The target is a bacterial protein with a plasmid pRiA4b Orf3-like domain. Its binding site is mostly loops, where acidic side chains mingle with phenylalanines.

Target sequence: MSSFKLKLEELEVIVYSFKVALFYEKRIFRQIDMLGSQTLEDFHNVIFRAFDRFDEHLYSFYITQEAMKNIRKIVNSKEYSLPDEFDDNPFFPGKEKGNVTKTKIASLGLKEKEKLYYLFDFGDEWWHEITLLSTYNTKDETGFPKITKKASDSPDQYEYYEEE

The starting design is a helical, 80-residue minibinder: MLTKKEKYRKVVELLKEYWPNVDLGEDLIIRAVLWKVMKILNSEPNEEKLKKLQREFKKRLKKFSGGDEVADKIKEILSQ

Backbone model:
């Protein structure tokens, strides 16, 4: 029996527990558990569901590690986004950005209490502060990403309202 | 008959003509506009969809000088 087989039988993976809060209304938040092998795209997809959004838009993550008080400082940090549909965009080559489809949670090097920021919809600018709350080990990798808490109702994605 | 890529290029050139000092690859509003243009080009847009897009762009672009005219011209390009 090879050492490889014994190692697989005892394998545990790290789960990352995040708090994702609206930047301007932090009492509205979700807690989300993710495997280290899952990507920032996976993170976007679960956040999208967790806040009851239905219409797709561009999004970005900004890795700051520290808490930031204003958006101008956040946007100076390393950005991760979807790649441009035109590879090597010949019309206006953008600044280098990380690729959310290939960036794993574990590769971010986050420590507990560190922050990152998530922007959904570049037009309406839904900003979120994300905090790594804790990590834990599991042998059961099923069911991730998992929404573990919802605090307060999420605002509607589009404000459609006339007088009451 | 213009291809999808040619229509997209015409939109980018239009934005550069109206706003030569705006970084089109970094401005959040412009990135959102160009993403929507690409999405509509990859679909089968009818006139109703194009009018809806035009109204959306007038809202998004009103901070830019000439934003209404640009929204109108984008719709014209996408209609070709």
């Amino acid at each position: 029996m090879s050492s490889f087989k014994l190692k697989l039988e005892e394998l545990e993976v790290i789960v990352y527990s995040f708090k994702v809060a609206l930047f301007y209304e932090k009492r509205i938040f979700r807690q989300i558990d993710m495997l280290g092998s899952q990507t920032l795209e996976d993170f976007h997809n679960v956040i999208f569901r967790a806040f009851d959004r239905f219409d797709e838009h561009l999004y970005s993550f900004y890795i700051t590690q520290e808490a930031m008080k204003n958006i101008r400082k956040i946007v100076n940090s390393k950005e991760y986004s979807l790649p441009d549909e035109f590879d090597d965009n010949p019309f206006f080559p953008g600044k280098e950005k990380g690729n959310v489809t290939k960036t794993k949670i574990a590769s971010l090097g986050l420590k507990e209490k560190e922050k990152l920021y998530y922007l959904f919809d570049f037009g309406d600018e839904w900003w979120h502060e994300i905090t790594l709350l804790s990590t834990y080990n599991t042998k059961d990798e099923t069911g991730f990403p998992k929404i573990t808490k919802k605090a307060s109702d999420s605002p509607d994605q589009y404000e459609y309202y006339e007088e009451e | 008959m213009l291809t999808k890529k040619e229509k997209y290029r015409k939109v980018v050139e239009l934005l550069k003509e109206y706003w030569p000092n705006v970084d089109l690859g970094e401005d959040l509003i412009i990135r959102a506009v160009l993403w929507k243009v690409m999405k509509i080009l990859n679909s089968e847009p009818n006139e109703e969809k194009l009018k809806k897009l035009q109204r959306e762009f007038k809202k998004r672009l009103k901070k830019f000088s000439g934003g209404d005219e640009v929204a109108d011209k984008i719709k014209e390009i996408l209609s070709q």

The binder's first helix rests against the target's Phe86, Phe91 and Phe92, while its second reaches target residues His57, Glu79 and Phe122. All structures and shifts in binding described here come from computation, not experiment.

Problem: What does L34I do in the binder's second helix?

Solution: L34I is predicted to leave binding about the same, so the parent, the best design so far, stays. Leucine touches the target's Phe92, whereas isoleucine finds no lasting partner, suggesting that this contact is dispensable.

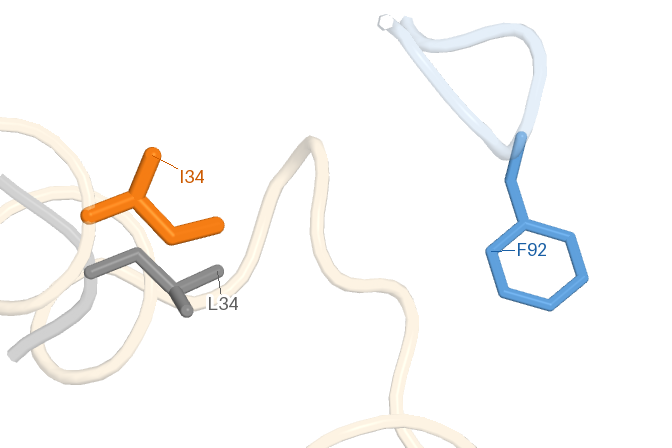
L34I beside target Phe92, with the old side chain gray, the new one orange and target residues blue. Throughout, dashed lines are the polar contacts of just the one model drawn; the text follows the consensus of the predictions, so the two can differ.

Problem: What about M38Q/R60Y, in the second and third helices?

Solution: M38Q/R60Y is predicted to boost binding greatly and becomes the parent. Binder Gln38 keeps methionine's contact with target Phe86 and adds a hydrogen bond to the neighboring Glu85 backbone. Binder Tyr60 gives up arginine's salt bridge to target Asp121 and only grazes the surface. Neither edit can take sole credit.

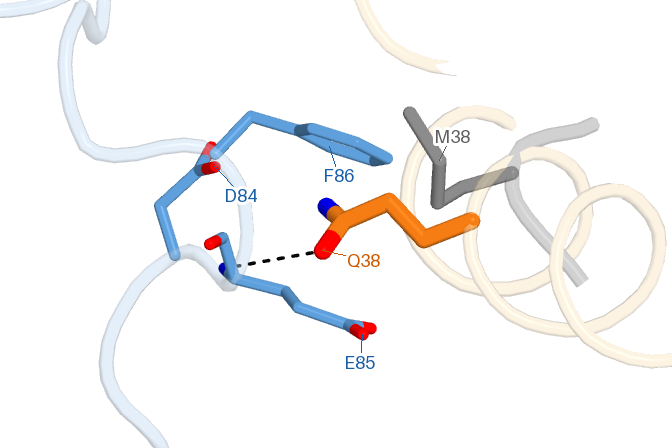
M38Q with target Asp84, Glu85 and Phe86.

Problem: How does the charge reversal R31E fare in the second helix?

Solution: R31E is predicted to diminish binding sharply. Arginine forms a salt bridge with target Glu79 and lies against Lys97 and Phe122. Glutamate would plausibly repel Glu79, but its modelled placement is too uncertain to interpret.

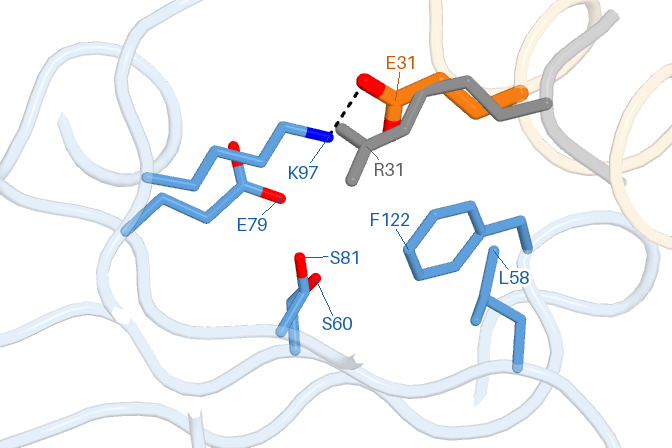
R31E with target Glu79, Lys97 and Phe122.

Problem: What happens with an aromatic ring from Q38F?

Solution: This design is predicted to diminish binding greatly. Phenylalanine still touches target Glu85 and Phe86, but cannot make glutamine's backbone hydrogen bond, and binder Asn42 loses its bond to Glu85 too. This loop appears to reward a polar partner.

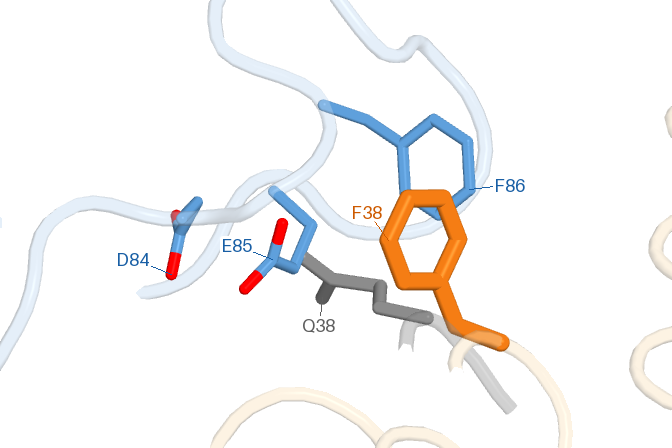
Q38F against target Asp84, Glu85 and Phe86.

Problem: What does K5R/W35F do across the first two helices?

Solution: Together, the edits are predicted to diminish binding steeply. Binder Arg5 retains a salt bridge to target Asp88 but loses Phe86. Where binder Trp35 spans target Glu56, His57 and Leu58, the smaller phenylalanine reaches only Leu58. Either loss could be responsible.

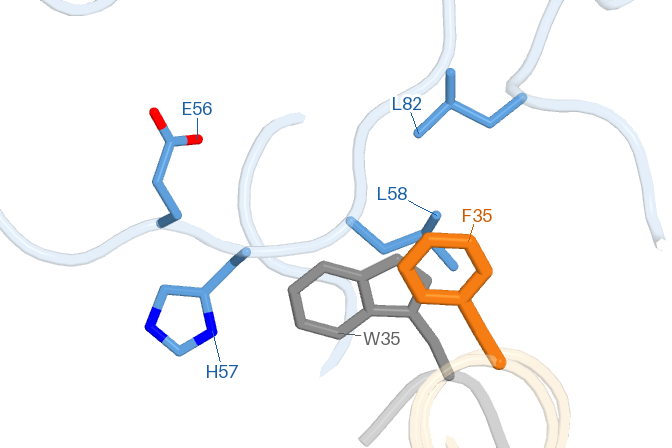
W35F with target Glu56, His57, Leu58 and Leu82.

Problem: What follows from E26R/I29N, in a binder loop and the helix after it?

Solution: E26R/I29N is predicted to diminish binding. Binder Glu26 pairs with target Lys97 and hydrogen-bonds to the Lys95 backbone. Arginine bonds to target Asn76 instead and puts positive charge near Lys95. Binder position 29 only brushes the target either way, making the charge reversal the likelier cause, though it is not tested alone.

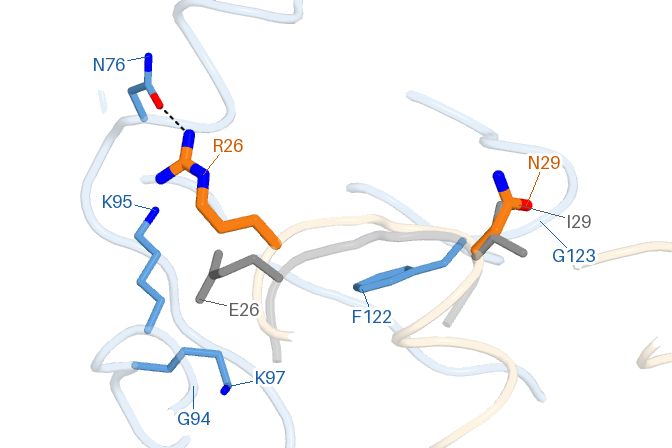
E26R/I29N with target Asn76, Lys95, Lys97 and Phe122.

Problem: How does A32E affect the second helix's contacts?

Solution: A32E is predicted to boost binding and is carried forward. Alanine simply touches target Phe122, while glutamate hydrogen-bonds to the target's His57 and the backbones of Leu58 and Phe122. These bonds seem to outweigh the like charge of nearby target Asp121.

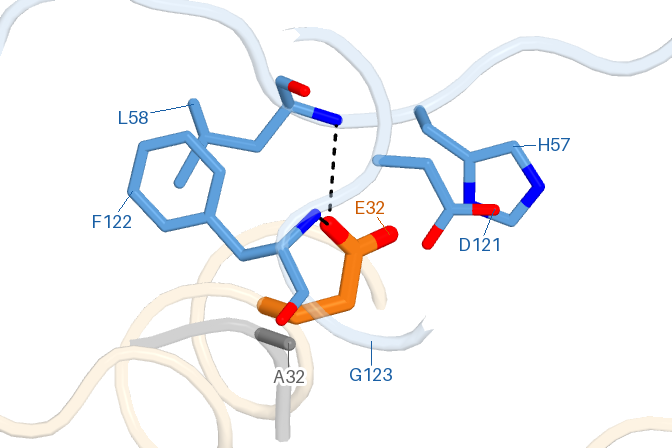
A32E with target His57, Leu58, Asp121 and Phe122.

Problem: What if E32D shortens that side chain?

Solution: The shorter acid is predicted to diminish binding. Aspartate touches target Phe122 and remains near Asp121, but loses glutamate's hydrogen bonds. It apparently pays for the charge without reaching the partners that compensate.

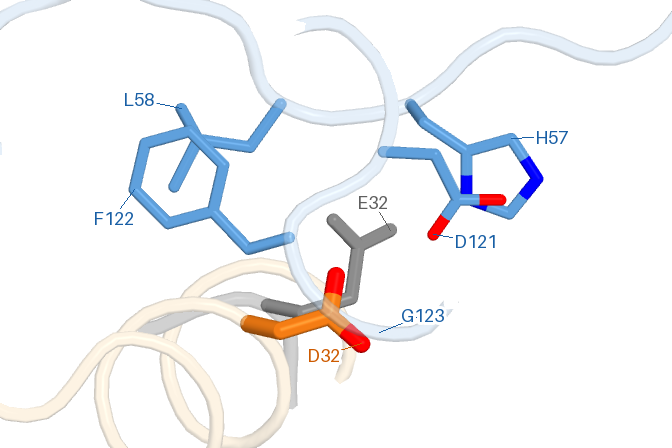
E32D among target His57, Leu58, Asp121 and Phe122.

Problem: What does L28V do early in the second helix?

Solution: L28V is predicted to diminish binding greatly. Leucine nestles against target Leu119, Phe122 and Glu125, and valine keeps only Phe122. Both are hydrophobic, so reach probably makes the difference.

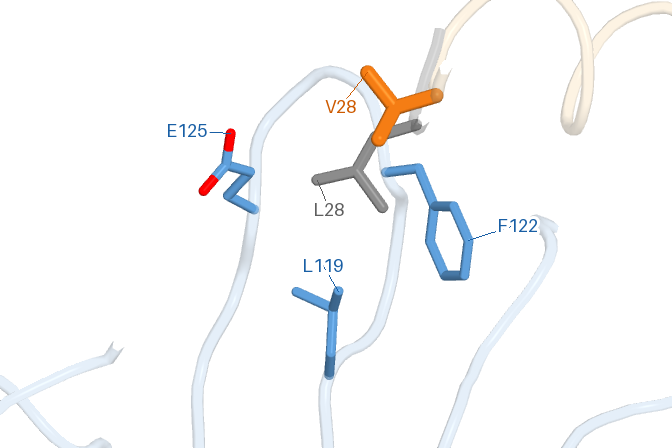
L28V with target Leu119, Phe122 and Glu125.

Problem: How does a neutral side chain fare with R31Q?

Solution: Glutamine here is predicted to diminish binding sharply. It touches target Phe122 and hydrogen-bonds to Lys97, but the Glu79 salt bridge disappears, as do binder Glu26's bonds to target Lys95 and Lys97. Alongside R31E, this points to a need for arginine's positive charge.

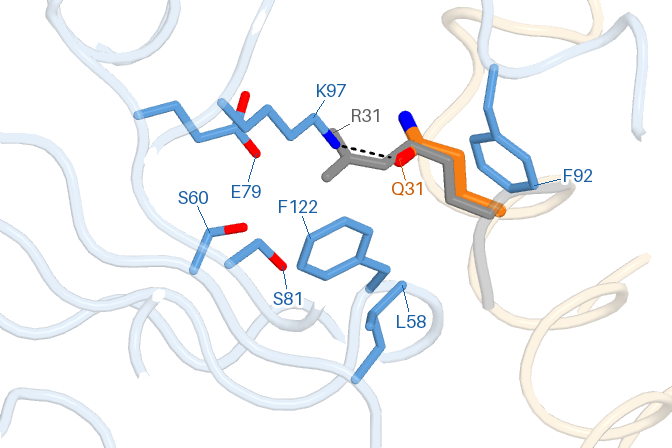
R31Q near target Glu79, Lys97 and Phe122.

Problem: What about K59Y in the third helix?

Solution: Predicted binding hardly moves, and the parent stays. Lysine has no consistent partner, while tyrosine leans on target Tyr161. An extra contact outside the main site evidently need not help.

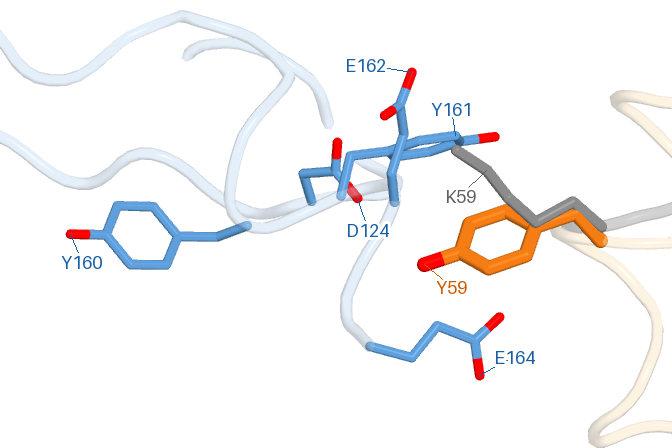
K59Y with target Asp124, Tyr160 and Tyr161.

Problem: What happens when E32G removes a side chain?

Solution: The removal is predicted to diminish binding. Glycine merely skims target Leu58 and Phe122, without glutamate's hydrogen bonds to their backbones or to His57. Its flexibility may also loosen the helix.

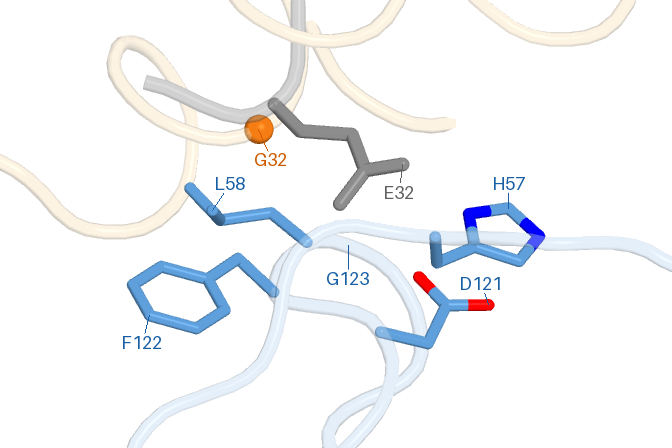
E32G beside target His57, Leu58 and Phe122.

Problem: And what does E32F do at the same spot?

Solution: E32F is predicted to diminish binding greatly. The ring loses glutamate's hydrogen bonds and makes only glancing contact with target His57, Asp121, Phe122 and Gly123. Bulk seems a poor substitute for well-placed polar atoms.

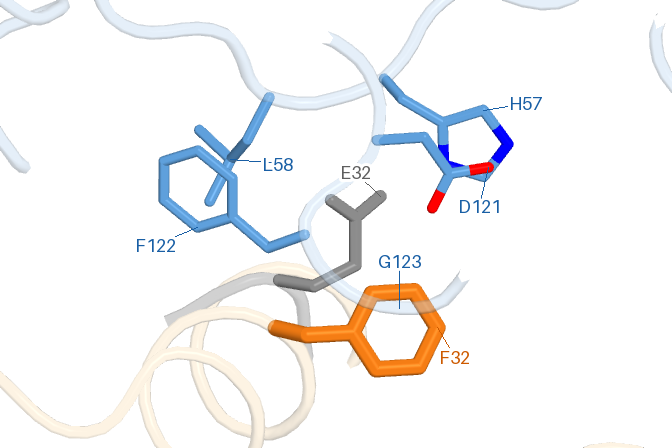
E32F with target His57, Asp121, Phe122 and Gly123.

Problem: How does Y60M play out in the third helix?

Solution: Binding is predicted to hold roughly steady, so the parent keeps tyrosine. Its ring rests on target Gly123, while methionine makes no persistent contact. That interaction probably contributes little.

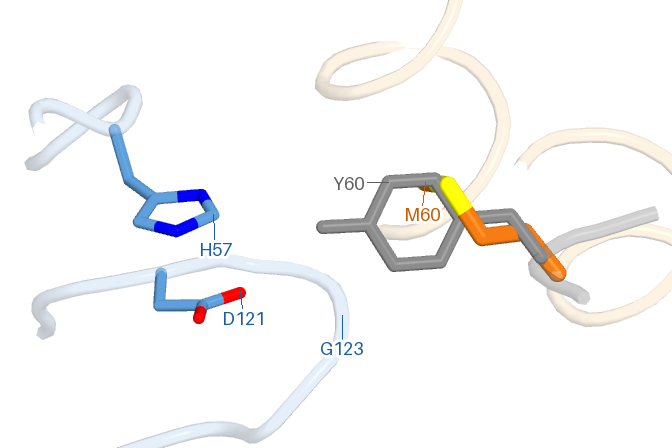
Y60M with target His57, Asp121 and Gly123.

Problem: What does K16V do in the first helix?

Solution: K16V is predicted to diminish binding. Both side chains touch target Phe91, so the local contact does not explain it. Amid other shifts, hydrogen bonds from binder Tyr8 to target Asp84 and from binder Glu26 to target Lys95 vanish, hinting at an indirect effect.

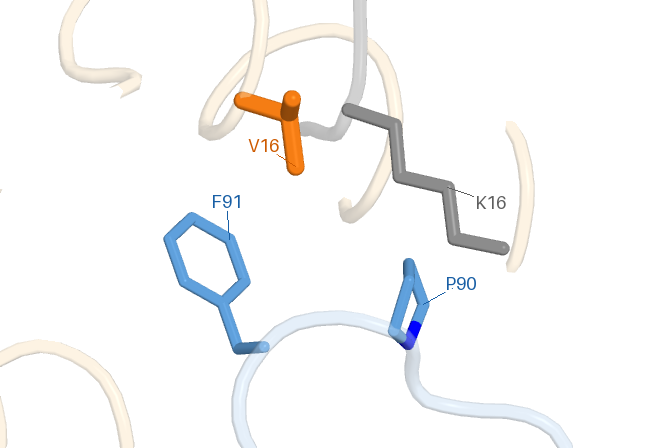
K16V beside target Pro90 and Phe91.

Problem: What comes of a larger hydrophobic side chain with L28F?

Solution: L28F is predicted to boost binding, and this design becomes the parent. Phenylalanine keeps leucine's contacts with target Leu119, Phe122 and Glu125 and also reaches Trp127. Elsewhere, binder Arg31 gains a hydrogen bond to target Ser81. The trend from valine through leucine to phenylalanine suggests that this patch rewards fuller coverage.

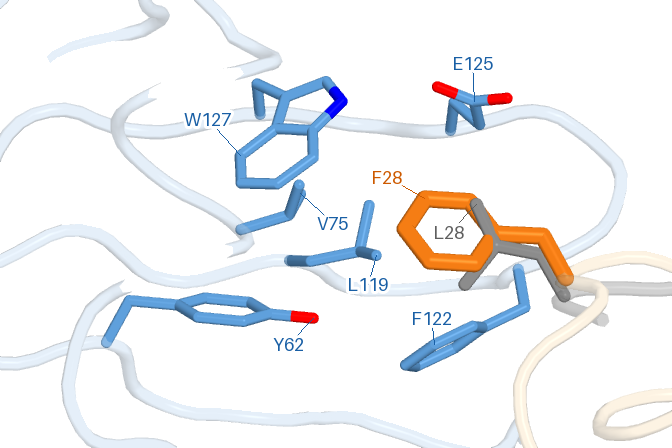
L28F with target Leu119, Phe122, Glu125 and Trp127.

Problem: What if K4P puts proline in the first helix?

Solution: Predicted binding is essentially unchanged, and the edit is not kept. Proline touches target Phe86 just as lysine does. Helices often tolerate proline near their start, which may apply here.

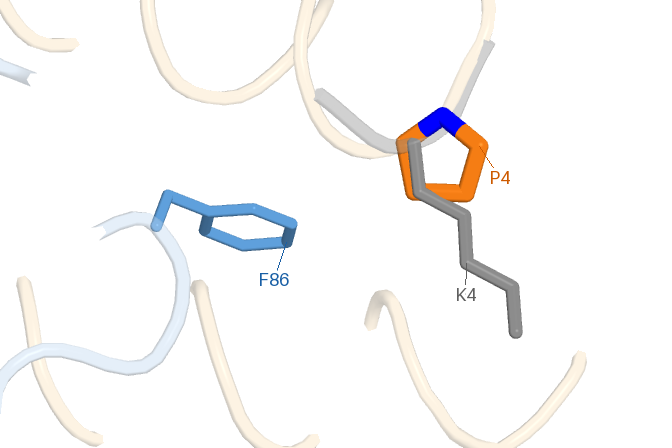
K4P against target Phe86.

The best design overall carries L28F/A32E/M38Q/R60Y, a combination predicted to boost binding greatly over the start.

Final sequence: MLTKKEKYRKVVELLKEYWPNVDLGEDFIIREVLWKVQKILNSEPNEEKLKKLQREFKKYLKKFSGGDEVADKIKEILSQ

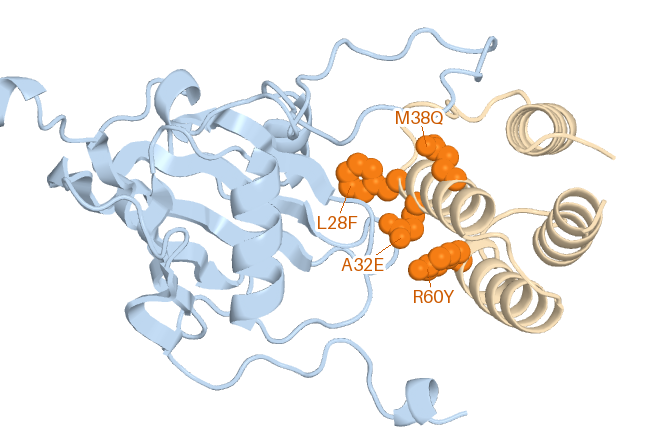
The final complex, with the target pale blue, the binder pale orange and side chains that differ from the start as orange spheres.

The predictions favor a binder anchored by its second helix. They prefer a large hydrophobic ring at position 28 against the target's Leu119, Phe122 and Trp127, arginine at 31 facing target Glu79, and glutamate at 32, long enough to hydrogen-bond with target His57 and the nearby backbone. Glutamine at 38 suits the target loop around Glu85. Binder Trp35 and Glu26 also look worth keeping, although each is changed only alongside another edit.

The first helix covers the target's Phe86 and Phe91, with lysine preferred to valine at binder position 16. Binder positions 4, 34, 59 and 60 tolerate the single edits tried. The predictions argue against shrinking position 28, removing the positive charge at 31, putting a short or aromatic residue at 32, and trading the hydrogen-bonding amide at 38 for a hydrophobic ring.